# Editing a minibinder against complement C1q-like protein 3

The target is complement C1q-like protein 3 from scallops (Pectinidae), possibly a single domain of it.

Target sequence: MAVYGSKLQYLNQQVGSTNKALQDLRYKYEQLQTFLIENVMPKLQDALPYQPGEQGSKVEEQTKEHSQNIAFYAIVSSDTETNPVVFDKVYVNEGGCYDNTTGVFTCSVSGVYQITWSVETFGEEDVGTILDVNGEEFGYTWTDSQDQQYDTSTNVAVLRLNTADVVKVILQAGSKVDARQSSFTGHFLFT

Starting 65-residue minibinder: REAIFINFNNDKDAELFTQFIISASQFPDFDLDELYEFVKEFMKFLGLDKYERRKRKKKKKKKKK

In silico complex, binder last:
């Protein structure tokens, strides 16, 4: 009875820390957007016909074609050696394309996607991962931590996916993925 | 198939890259080749233009058995 109270308080502290981290990320996202508008987007604005004040009524129709809400974010809840890696704890699954029982993302809308997977390793063990799309192997990576604690390697692939393409993370022989710091995420960019 | 592949040493750079890609993808008429050119400029901006050099050095470390 008292044990449950102490456990609940500990879990509440963990949730509070996670929420703060999410707020910090949102703030940095807003800073990045400002930077892009001021320093990078002028090159992209040459693709738009005219000034922002005139764009409000006409441009809105042009931007509707990018309204694909496909995204997922999942982590590994316990250490695993399974192939494919099953990222079983889902935080985001917009469009329902990720299956947390198989670890597989199945593309529903053809387009260009960013796929990101992060793997944390412990000790001297190398962790080798591969992004697999319909049996085709992409993005070979090795997480080679010489530090005794852990090291994180974040891998990003930007590629075109076709409808029904199956995307998964494959471990190289003998690799193990540490829990809670390893994630799999993806999102639609454009057609 | 062709793909842009980047291995980041830290999650913060990967998060910045992700925000850059999302923001850039909101503009019309992108294709993968154009996106690759923007990625090269973004990596220069972050001082990470070593992306191509680091990629080459990492690939030759594949063990042989």
């Amino acid at each position: 009875m008292a044990v449950y109270g102490s456990k609940l308080q500990y879990l509440n502290q963990q949730v509070g820390s996670t929420n703060k981290a999410l707020q910090d990320l949102r703030y940095k996202y807003e800073q990045l957007q400002t930077f892009l508008i001021e320093n990078v987007m002028p090159k992209l604005q040459d693709a738009l016909p005219y000034q922002p004040g005139e764009q409000g009524s006409k441009v809105e129709e042009q931007t509707k074609e990018h309204s694909q809400n496909i995204a997922f974010y999942a982590i590994v809840s316990s250490d695993t050696e399974t192939n494919p890696v099953v990222f079983d704890k889902v935080y985001v699954n917009e469009g329902g394309c990720y299956d947390n029982t198989t670890g597989v993302f199945t593309c529903s809308v053809s387009g260009v996607y960013q796929i990101t997977w992060s793997v944390e390793t412990f000790g001297e063990e190398d962790v080798g991962t591969i992004l697999d799309v319909n049996g085709e192997e992409f993005g070979y990576t090795w997480t080679d931590s010489q530090d005794q604690q852990y090291d994180t390697s974040t891998n990003v692939a930007v590629l075109r996916l076709n409808t029904a393409d199956v995307v998964k993370v494959i471990l190289q022989a003998g690799s193990k993925v540490d829990a809670r710091q390893s994630s799999f995420t993806g999102h639609f960019l454009f057609t | 198939r062709e793909a842009i592949f980047i291995n980041f040493n830290n999650d913060k750079d990967a998060e910045l890259f992700t925000q850059f890609i999302i923001s850039a993808s909101q503009f019309p008429d992108f294709d993968l080749d154009e996106l690759y050119e923007f990625v090269k400029e973004f990596m220069k901006f972050l001082g990470l233009d070593k992306y191509e050099r680091r990629k080459r050095k990492k690939k030759k470390k594949k063990k042989k058995k």

All structures and binding effects here are computed, not measured.

The binder's first strand lies alongside a target strand, with binder I4, I6 and F8 forming backbone hydrogen bonds to target V158, V156 and T154. Binder N7 hydrogen-bonds to target S153 and N155, and binder R1 forms salt bridges with target E136 and D165. The binder's first helix covers target Q114, V156, V158, H187 and L189, while binder F20, F27 and F45 reach the target's helical region.

## 1. Positions 9 and 12

When N to K at position 9 and K to E at position 12 enter the starting design, predicted binding improves. Neither original residue has a stable partner. Binder K9, in a loop, now grazes target T152, and E12 stays free, so the contacts explain little. This mutant becomes the working design.

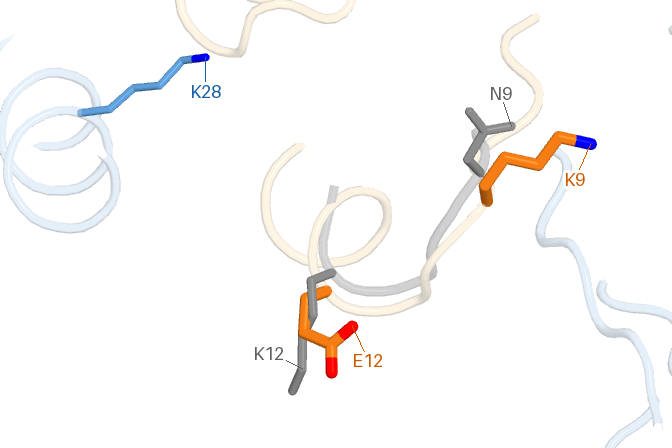
N to K at position 9 and K to E at position 12 with target K28; old side chains are gray, new ones orange and target residues blue. Only one of the repeated predictions is pictured each time, with dashes for its possible hydrogen bonds; the description keeps to bonds found in a majority of the models.

## 2. Positions 6, 26 and 59

Once I to T at position 6, Q to L at position 26 and K to L at position 59 are introduced, the modelled interaction weakens sharply. Binder I6 pairs with target V156, while Q26 rests on target T63 and K59 skims target E137. The mutant cannot be placed reliably and is discarded. Polar threonine may suit the strand pairing poorly.

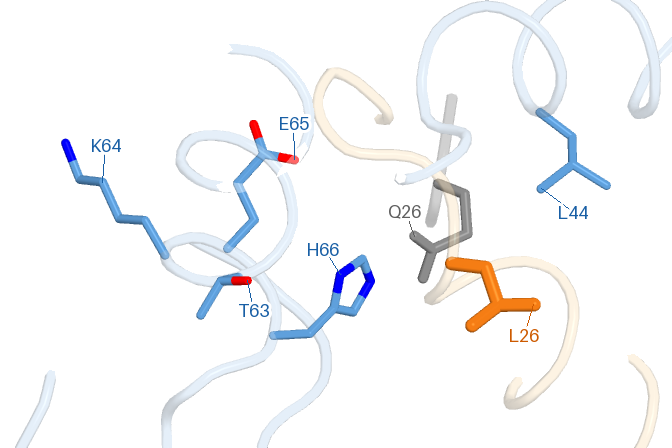
Q to L at position 26, with target L44, T63, K64, E65 and H66.

## 3. Positions 8, 14 and 17

The effect of F to Y at position 8, A to G at position 14 and F to K at position 17 is a large predicted loss. The original residues cover target T154, V156 and V158; no dependable arrangement emerges for their replacements. Burying lysine against valines is probably costly, and glycine may loosen the helix. The working design stands.

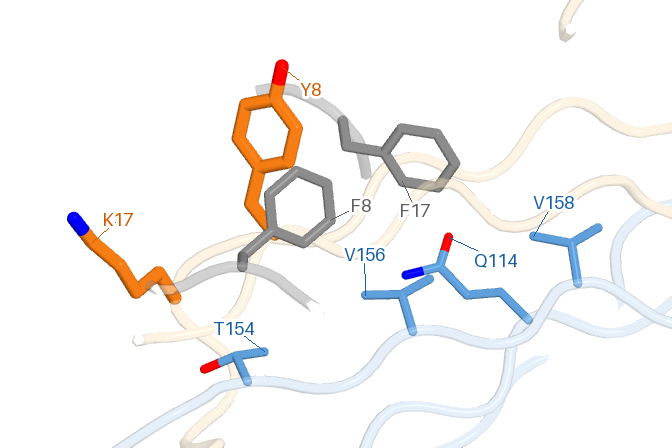
F to Y at position 8 and F to K at position 17, overlaid on the earlier pose, with target Q114, T154, V156 and V158.

## 4. Positions 8 and 17

The mutant with F to D at position 8 and F to Y at position 17 is dropped, as it is predicted to bind far worse. Both phenylalanines lie against target V156, and the mutant's placement is uncertain. A charge and a hydroxyl plausibly disfavor this nonpolar patch.

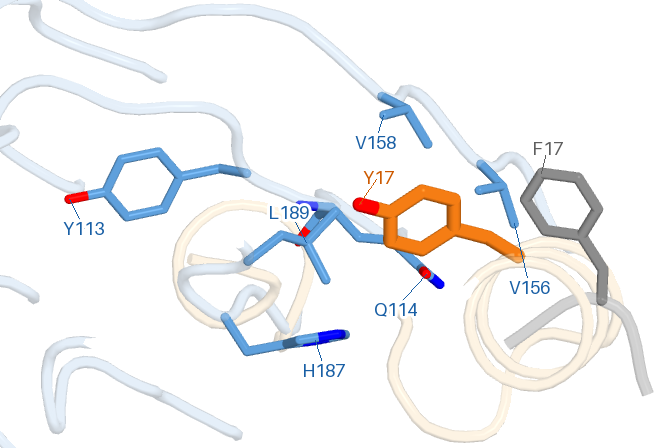
F to Y at position 17, overlaid on the earlier pose, with target Q114, V156, V158 and L189.

## 5. Positions 4 and 42

When I to L at position 4 and F to Y at position 42 are introduced, predicted binding weakens. Binder L4 keeps the backbone bond and packing with target V158, but Y42 loses phenylalanine's contact with target L32. The binder shifts, and its F5 leaves target T141. The lost packing may be responsible; neither edit stays.

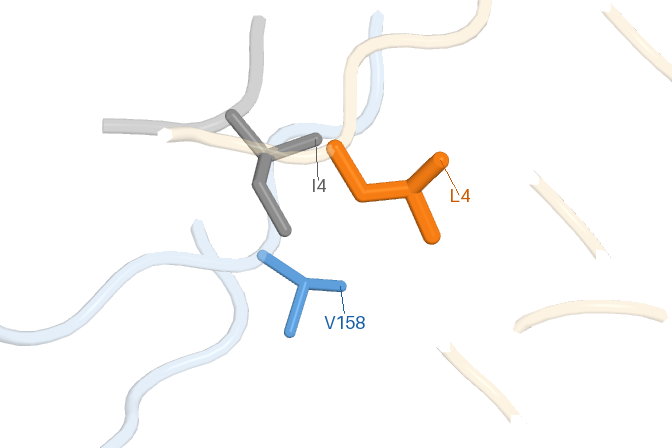
I to L at position 4, with target V158.

## 6. Positions 24 and 56

Once A to G at position 24 and R to Y at position 56 are made, the computed interaction weakens. Position 24 has no lasting contact either way, and Y56 gives up a faint one with target E136. In the shifted pose binder L32 gains target V112, but binder R1 loses its salt bridge and hydrogen bond to target E136, perhaps the greater cost. Both edits are set aside.

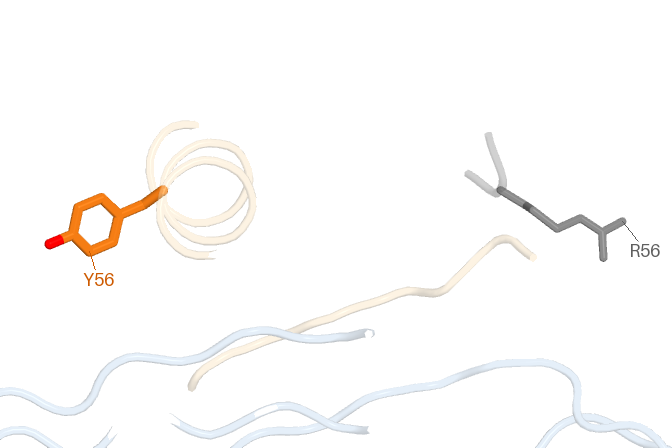
R to Y at position 56, with the old binder overlaid on the new pose.

## 7. Positions 6 and 64

Together, I to N at position 6 and K to L at position 64 greatly reduce predicted engagement. No trustworthy complex results, and the working design is unchanged. Binder K64 has no regular partner, so suspicion falls on a second polar replacement for I6, opposite target V156.

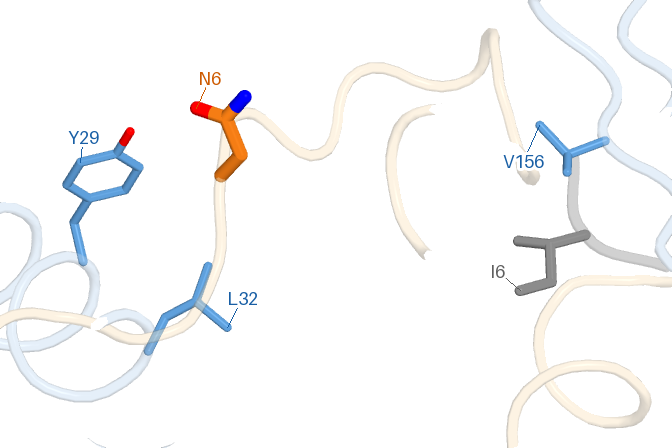
I to N at position 6, overlaid on the earlier pose, with target Y29, L32 and V156.

## 8. Positions 9, 17 and 59

The mutant with K to M at position 9, F to W at position 17 and K to L at position 59 is dropped, with far worse predicted binding. The lysines only brush target T152 and E137, whereas binder F17 sits on target V156 and V158. Tryptophan may be too bulky there, though the pose is too uncertain to tell.

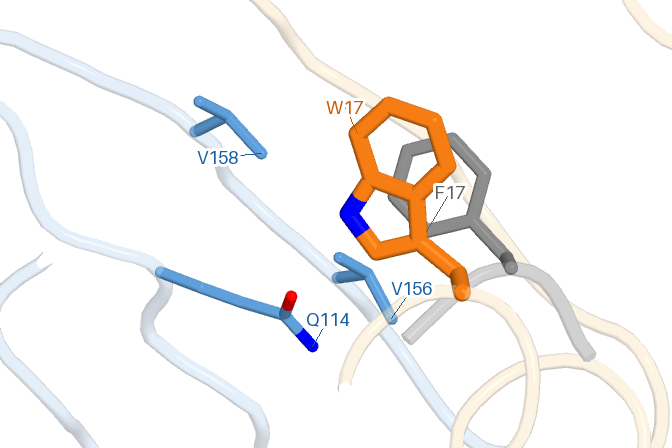
F to W at position 17, overlaid on the earlier pose, with target Q114, V156 and V158.

## 9. Positions 2 and 32

When E to D at position 2 and L to F at position 32 are introduced, predicted binding improves. Position 2 stays at the fringe, near target L159 and R160. Binder F32, on the second helix, settles against target V112, V158 and L159, which leucine scarcely reaches, so the larger ring probably fills spare room. As the pose shifts, binder L35 replaces I4 in packing against target V158. Both edits join the working design.

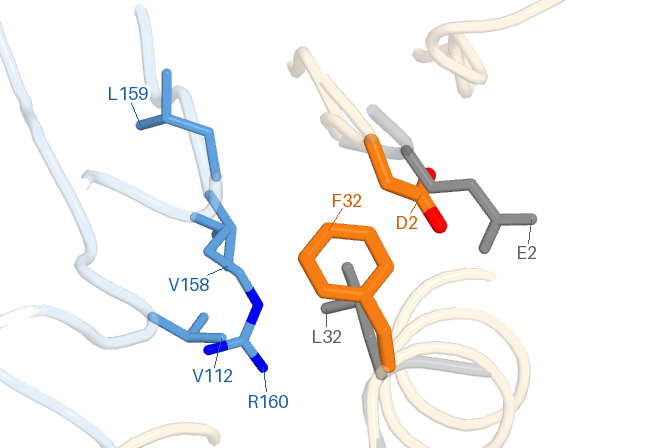
L to F at position 32 and E to D at position 2, with the old binder overlaid on the new pose and target V112, V158, L159 and R160.

## 10. Positions 7 and 18

Once N to G at position 7 and T to L at position 18 are introduced, the modelled interaction weakens greatly. Binder N7 hydrogen-bonds to target S153 and N155, and T18 to target Q114. Neither replacement can make side-chain hydrogen bonds, which may be why no convincing pose appears. The mutant is discarded.

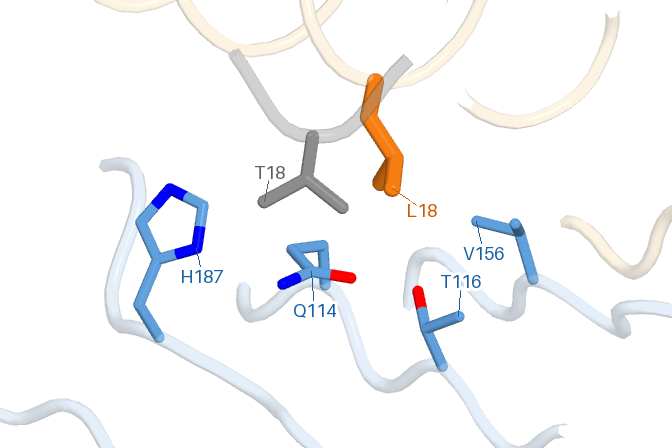
T to L at position 18, with target Q114, T116, V156 and H187.

## 11. Positions 5, 23 and 30

The effect of F to I at position 5, S to F at position 23 and F to L at position 30 is improved predicted engagement. Binder I5 covers target G139 and A157, giving up phenylalanine's wider footprint, and L30 retains target F190. Where serine has no partner, binder F23 meets target Q31, L32 and F35.

The pose shifts: binder I4 and F20 gain target V158 and F35, while binder A3, L35 and F42 lose some packing. The new aromatic contact with the target helix is a plausible cause, although it is not tested alone. All three edits carry forward.

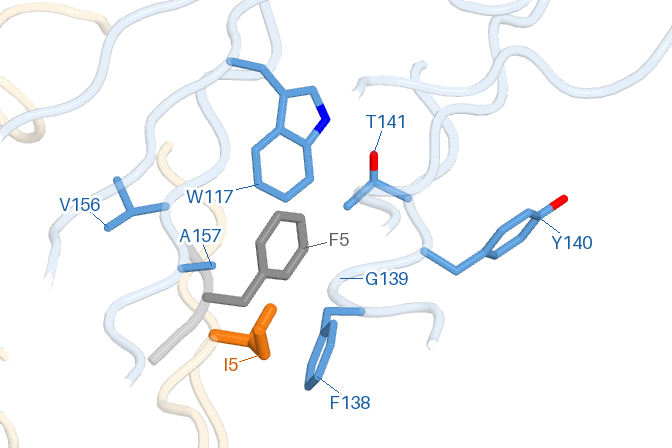
F to I at position 5, with target W117, G139, Y140, T141 and A157.

## 12. Positions 21 and 22

The mutant with I to V at position 21 and I to L at position 22 shows essentially no predicted gain or loss. These helix positions still rest on target L189 and H187, which apparently accept similar aliphatic side chains. The working design keeps its isoleucines.

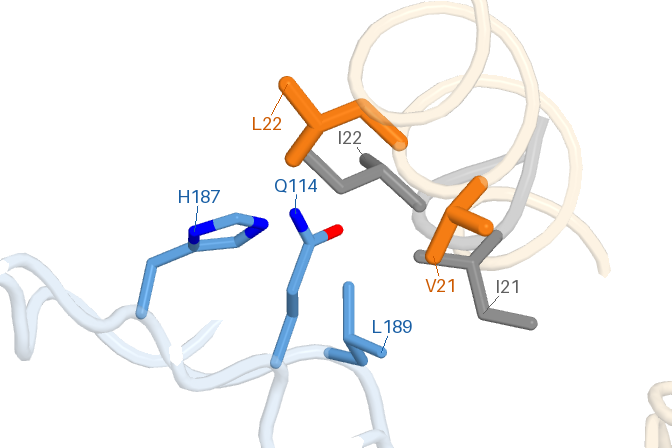
I to V at position 21 and I to L at position 22, with target Q114, H187 and L189.

## 13. Positions 8 and 20

When F to M at position 8 and F to L at position 20 are introduced, predicted binding weakens severely. Binder M8 preserves the contacts with target T154 and V156; L20 keeps target L32 and F35 but loses L36. New contacts, including a salt bridge from binder D13 to target K28, leave a loss this large poorly explained. Both phenylalanines stay.

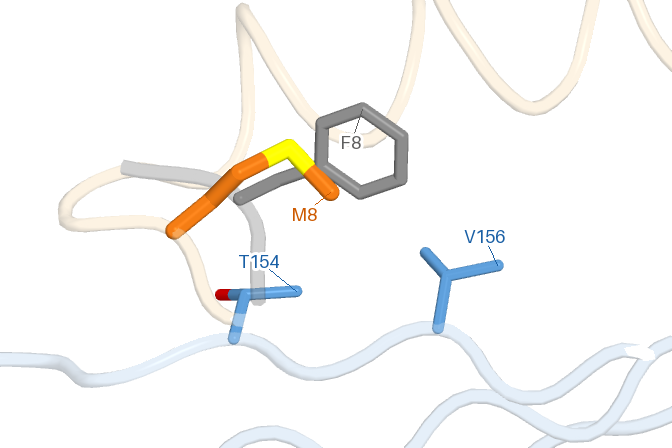
F to M at position 8, with target T154 and V156.

## 14. Positions 4, 9 and 45

Once I to W at position 4, K to Q at position 9 and F to W at position 45 are made, the computed interaction weakens sharply. Binder W4 still holds target V158 and Q9 remains peripheral, but position 45 moves from target L36 and M41 to Q31 and L32. The binder shifts, gaining some contacts while its F17 loses target Q114. The bulky tryptophans may force a poorer fit. Nothing is retained.

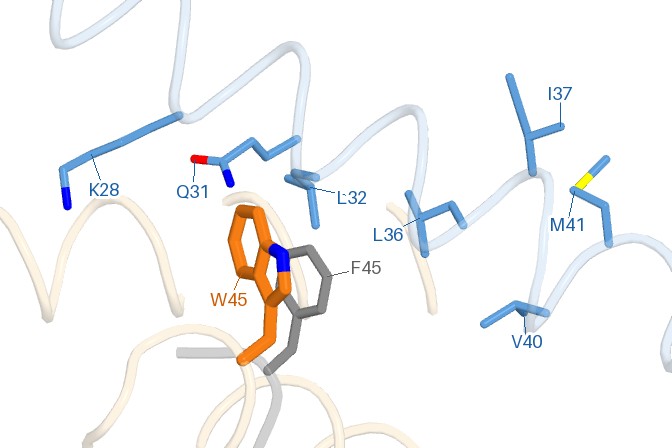
F to W at position 45, with target Q31, L32, L36 and M41.

## 15. Positions 37 and 45

Together, E to R at position 37 and F to L at position 45 leave predicted engagement comparable to the working design, which stands. Binder R37 loses a glancing contact with target Y29. Binder L45 keeps target L36 but not M41, and binder F8 gains packing against target T154. A ring at position 45 seems dispensable.

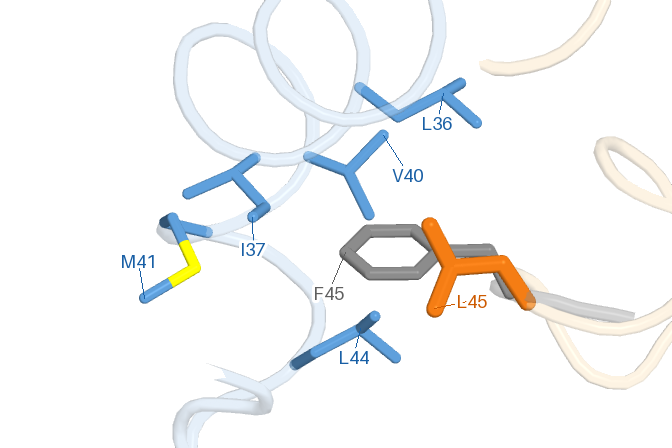
F to L at position 45, with target L36, V40, M41 and L44.

## 16. Positions 7 and 18

The mutant with N to P at position 7 and T to V at position 18 is dropped, as predicted binding is worse. In a shifted pose, binder P7 leans on target W142, and V18 on target Q114 and V156. The hydrogen bonds to target S153, N155 and Q114 disappear, and the new contacts apparently do not compensate.

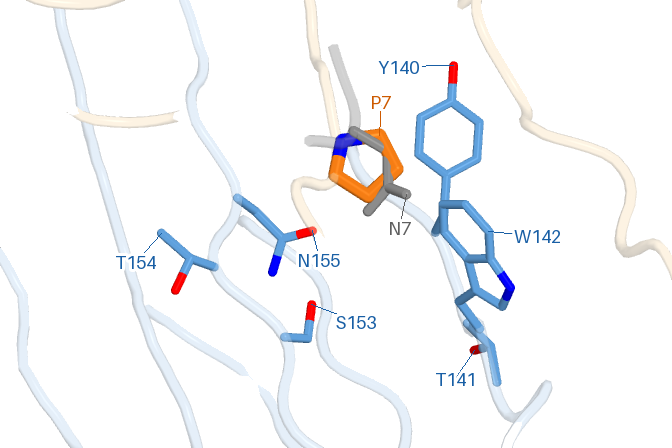
N to P at position 7, with target W142, S153 and N155.

## 17. Positions 24 and 46

When A to G at position 24 and L to A at position 46 are introduced, predicted binding falls steeply. Position 24 trades a faint contact with target L32 for one with L36, and binder A46 cannot reach leucine's partner, target L44. Among other rearrangements, binder F20 loses target F35 and L36. Reduced packing and a more flexible helix could both contribute. The mutant is set aside.

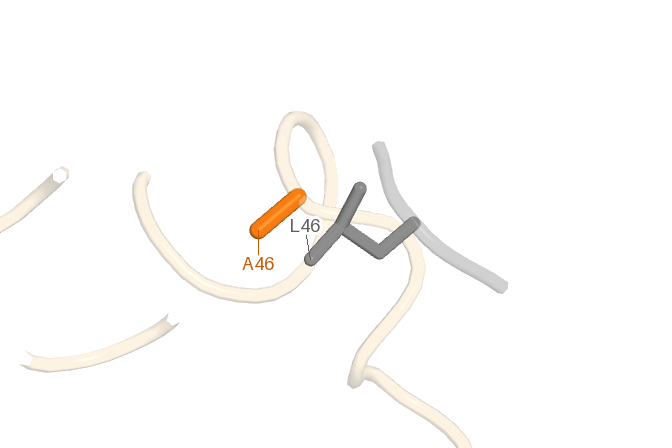
L to A at position 46, with the old binder overlaid on the new pose.

## 18. Positions 14, 20 and 21

Once A to Y at position 14, F to L at position 20 and I to Q at position 21 are introduced, the modelled interaction weakens greatly. The mutant has no reliable placement and is discarded. Tyrosine may crowd target T154 where alanine fits, leucine may cover target L32, F35 and L36 less fully, and glutamine puts polarity where isoleucine meets target L189.

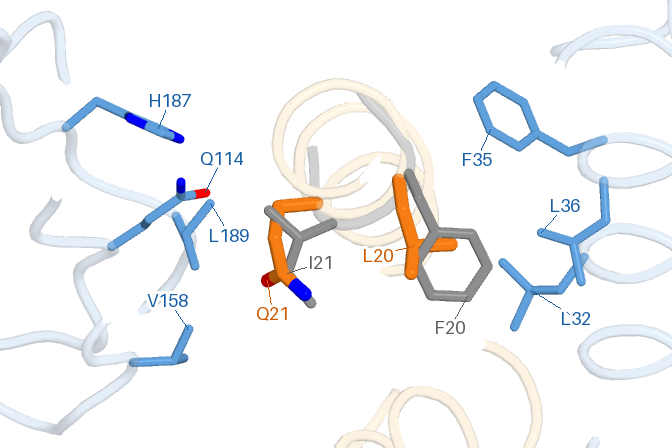
I to Q at position 21 and F to L at position 20, overlaid on the earlier pose, with target L32, F35, L36 and L189.

## The resulting design

Mutant 11 is the best overall, with a confidently modelled interface and far better predicted binding than the start. Its edited residues are D2, I5, K9, E12, F23, L30 and F32.

Final sequence: RDAIIINFKNDEDAELFTQFIIFASQFPDLDFDELYEFVKEFMKFLGLDKYERRKRKKKKKKKKK

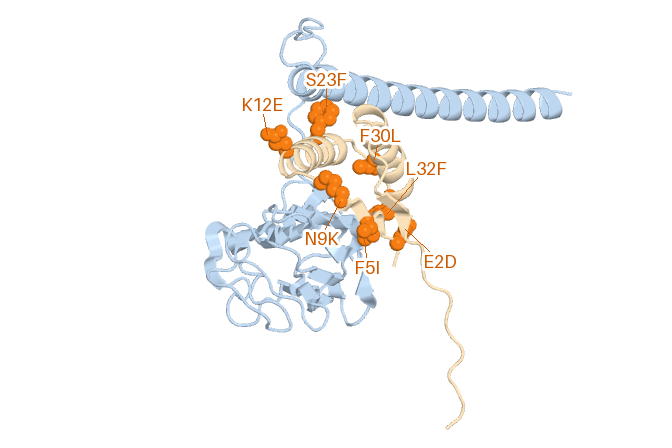
The whole final complex, target pale blue and binder pale orange, with side chains that differ from the start as orange spheres.

## What this target wants

The predictions favor a binder that pairs a strand with target T154 to V158 and covers the neighboring nonpolar surface. Binder I4, I6 and F8 make that pairing, with small A14 and aromatic F17 and F32 packed alongside. Polar anchors accompany them: binder N7 to target S153 and N155, binder T18 to target Q114, and binder R1 to target E136 and D165.

Against the target's helical region, they favor phenylalanines at binder positions 20 and 23, facing target L32 and F35, and leucine at 46, facing target L44. Binder positions 21, 22 and 45 tolerate modest hydrophobic swaps.

Every mutant combines edits, so lessons about single positions remain inferences. With that caution, the predictions favor avoiding polar residues at binder position 6, replacements for F8, F17 or F20, tryptophan at 4 or 45, glycine in the first helix, and loss of the hydrogen-bonding side chains at 7 and 18.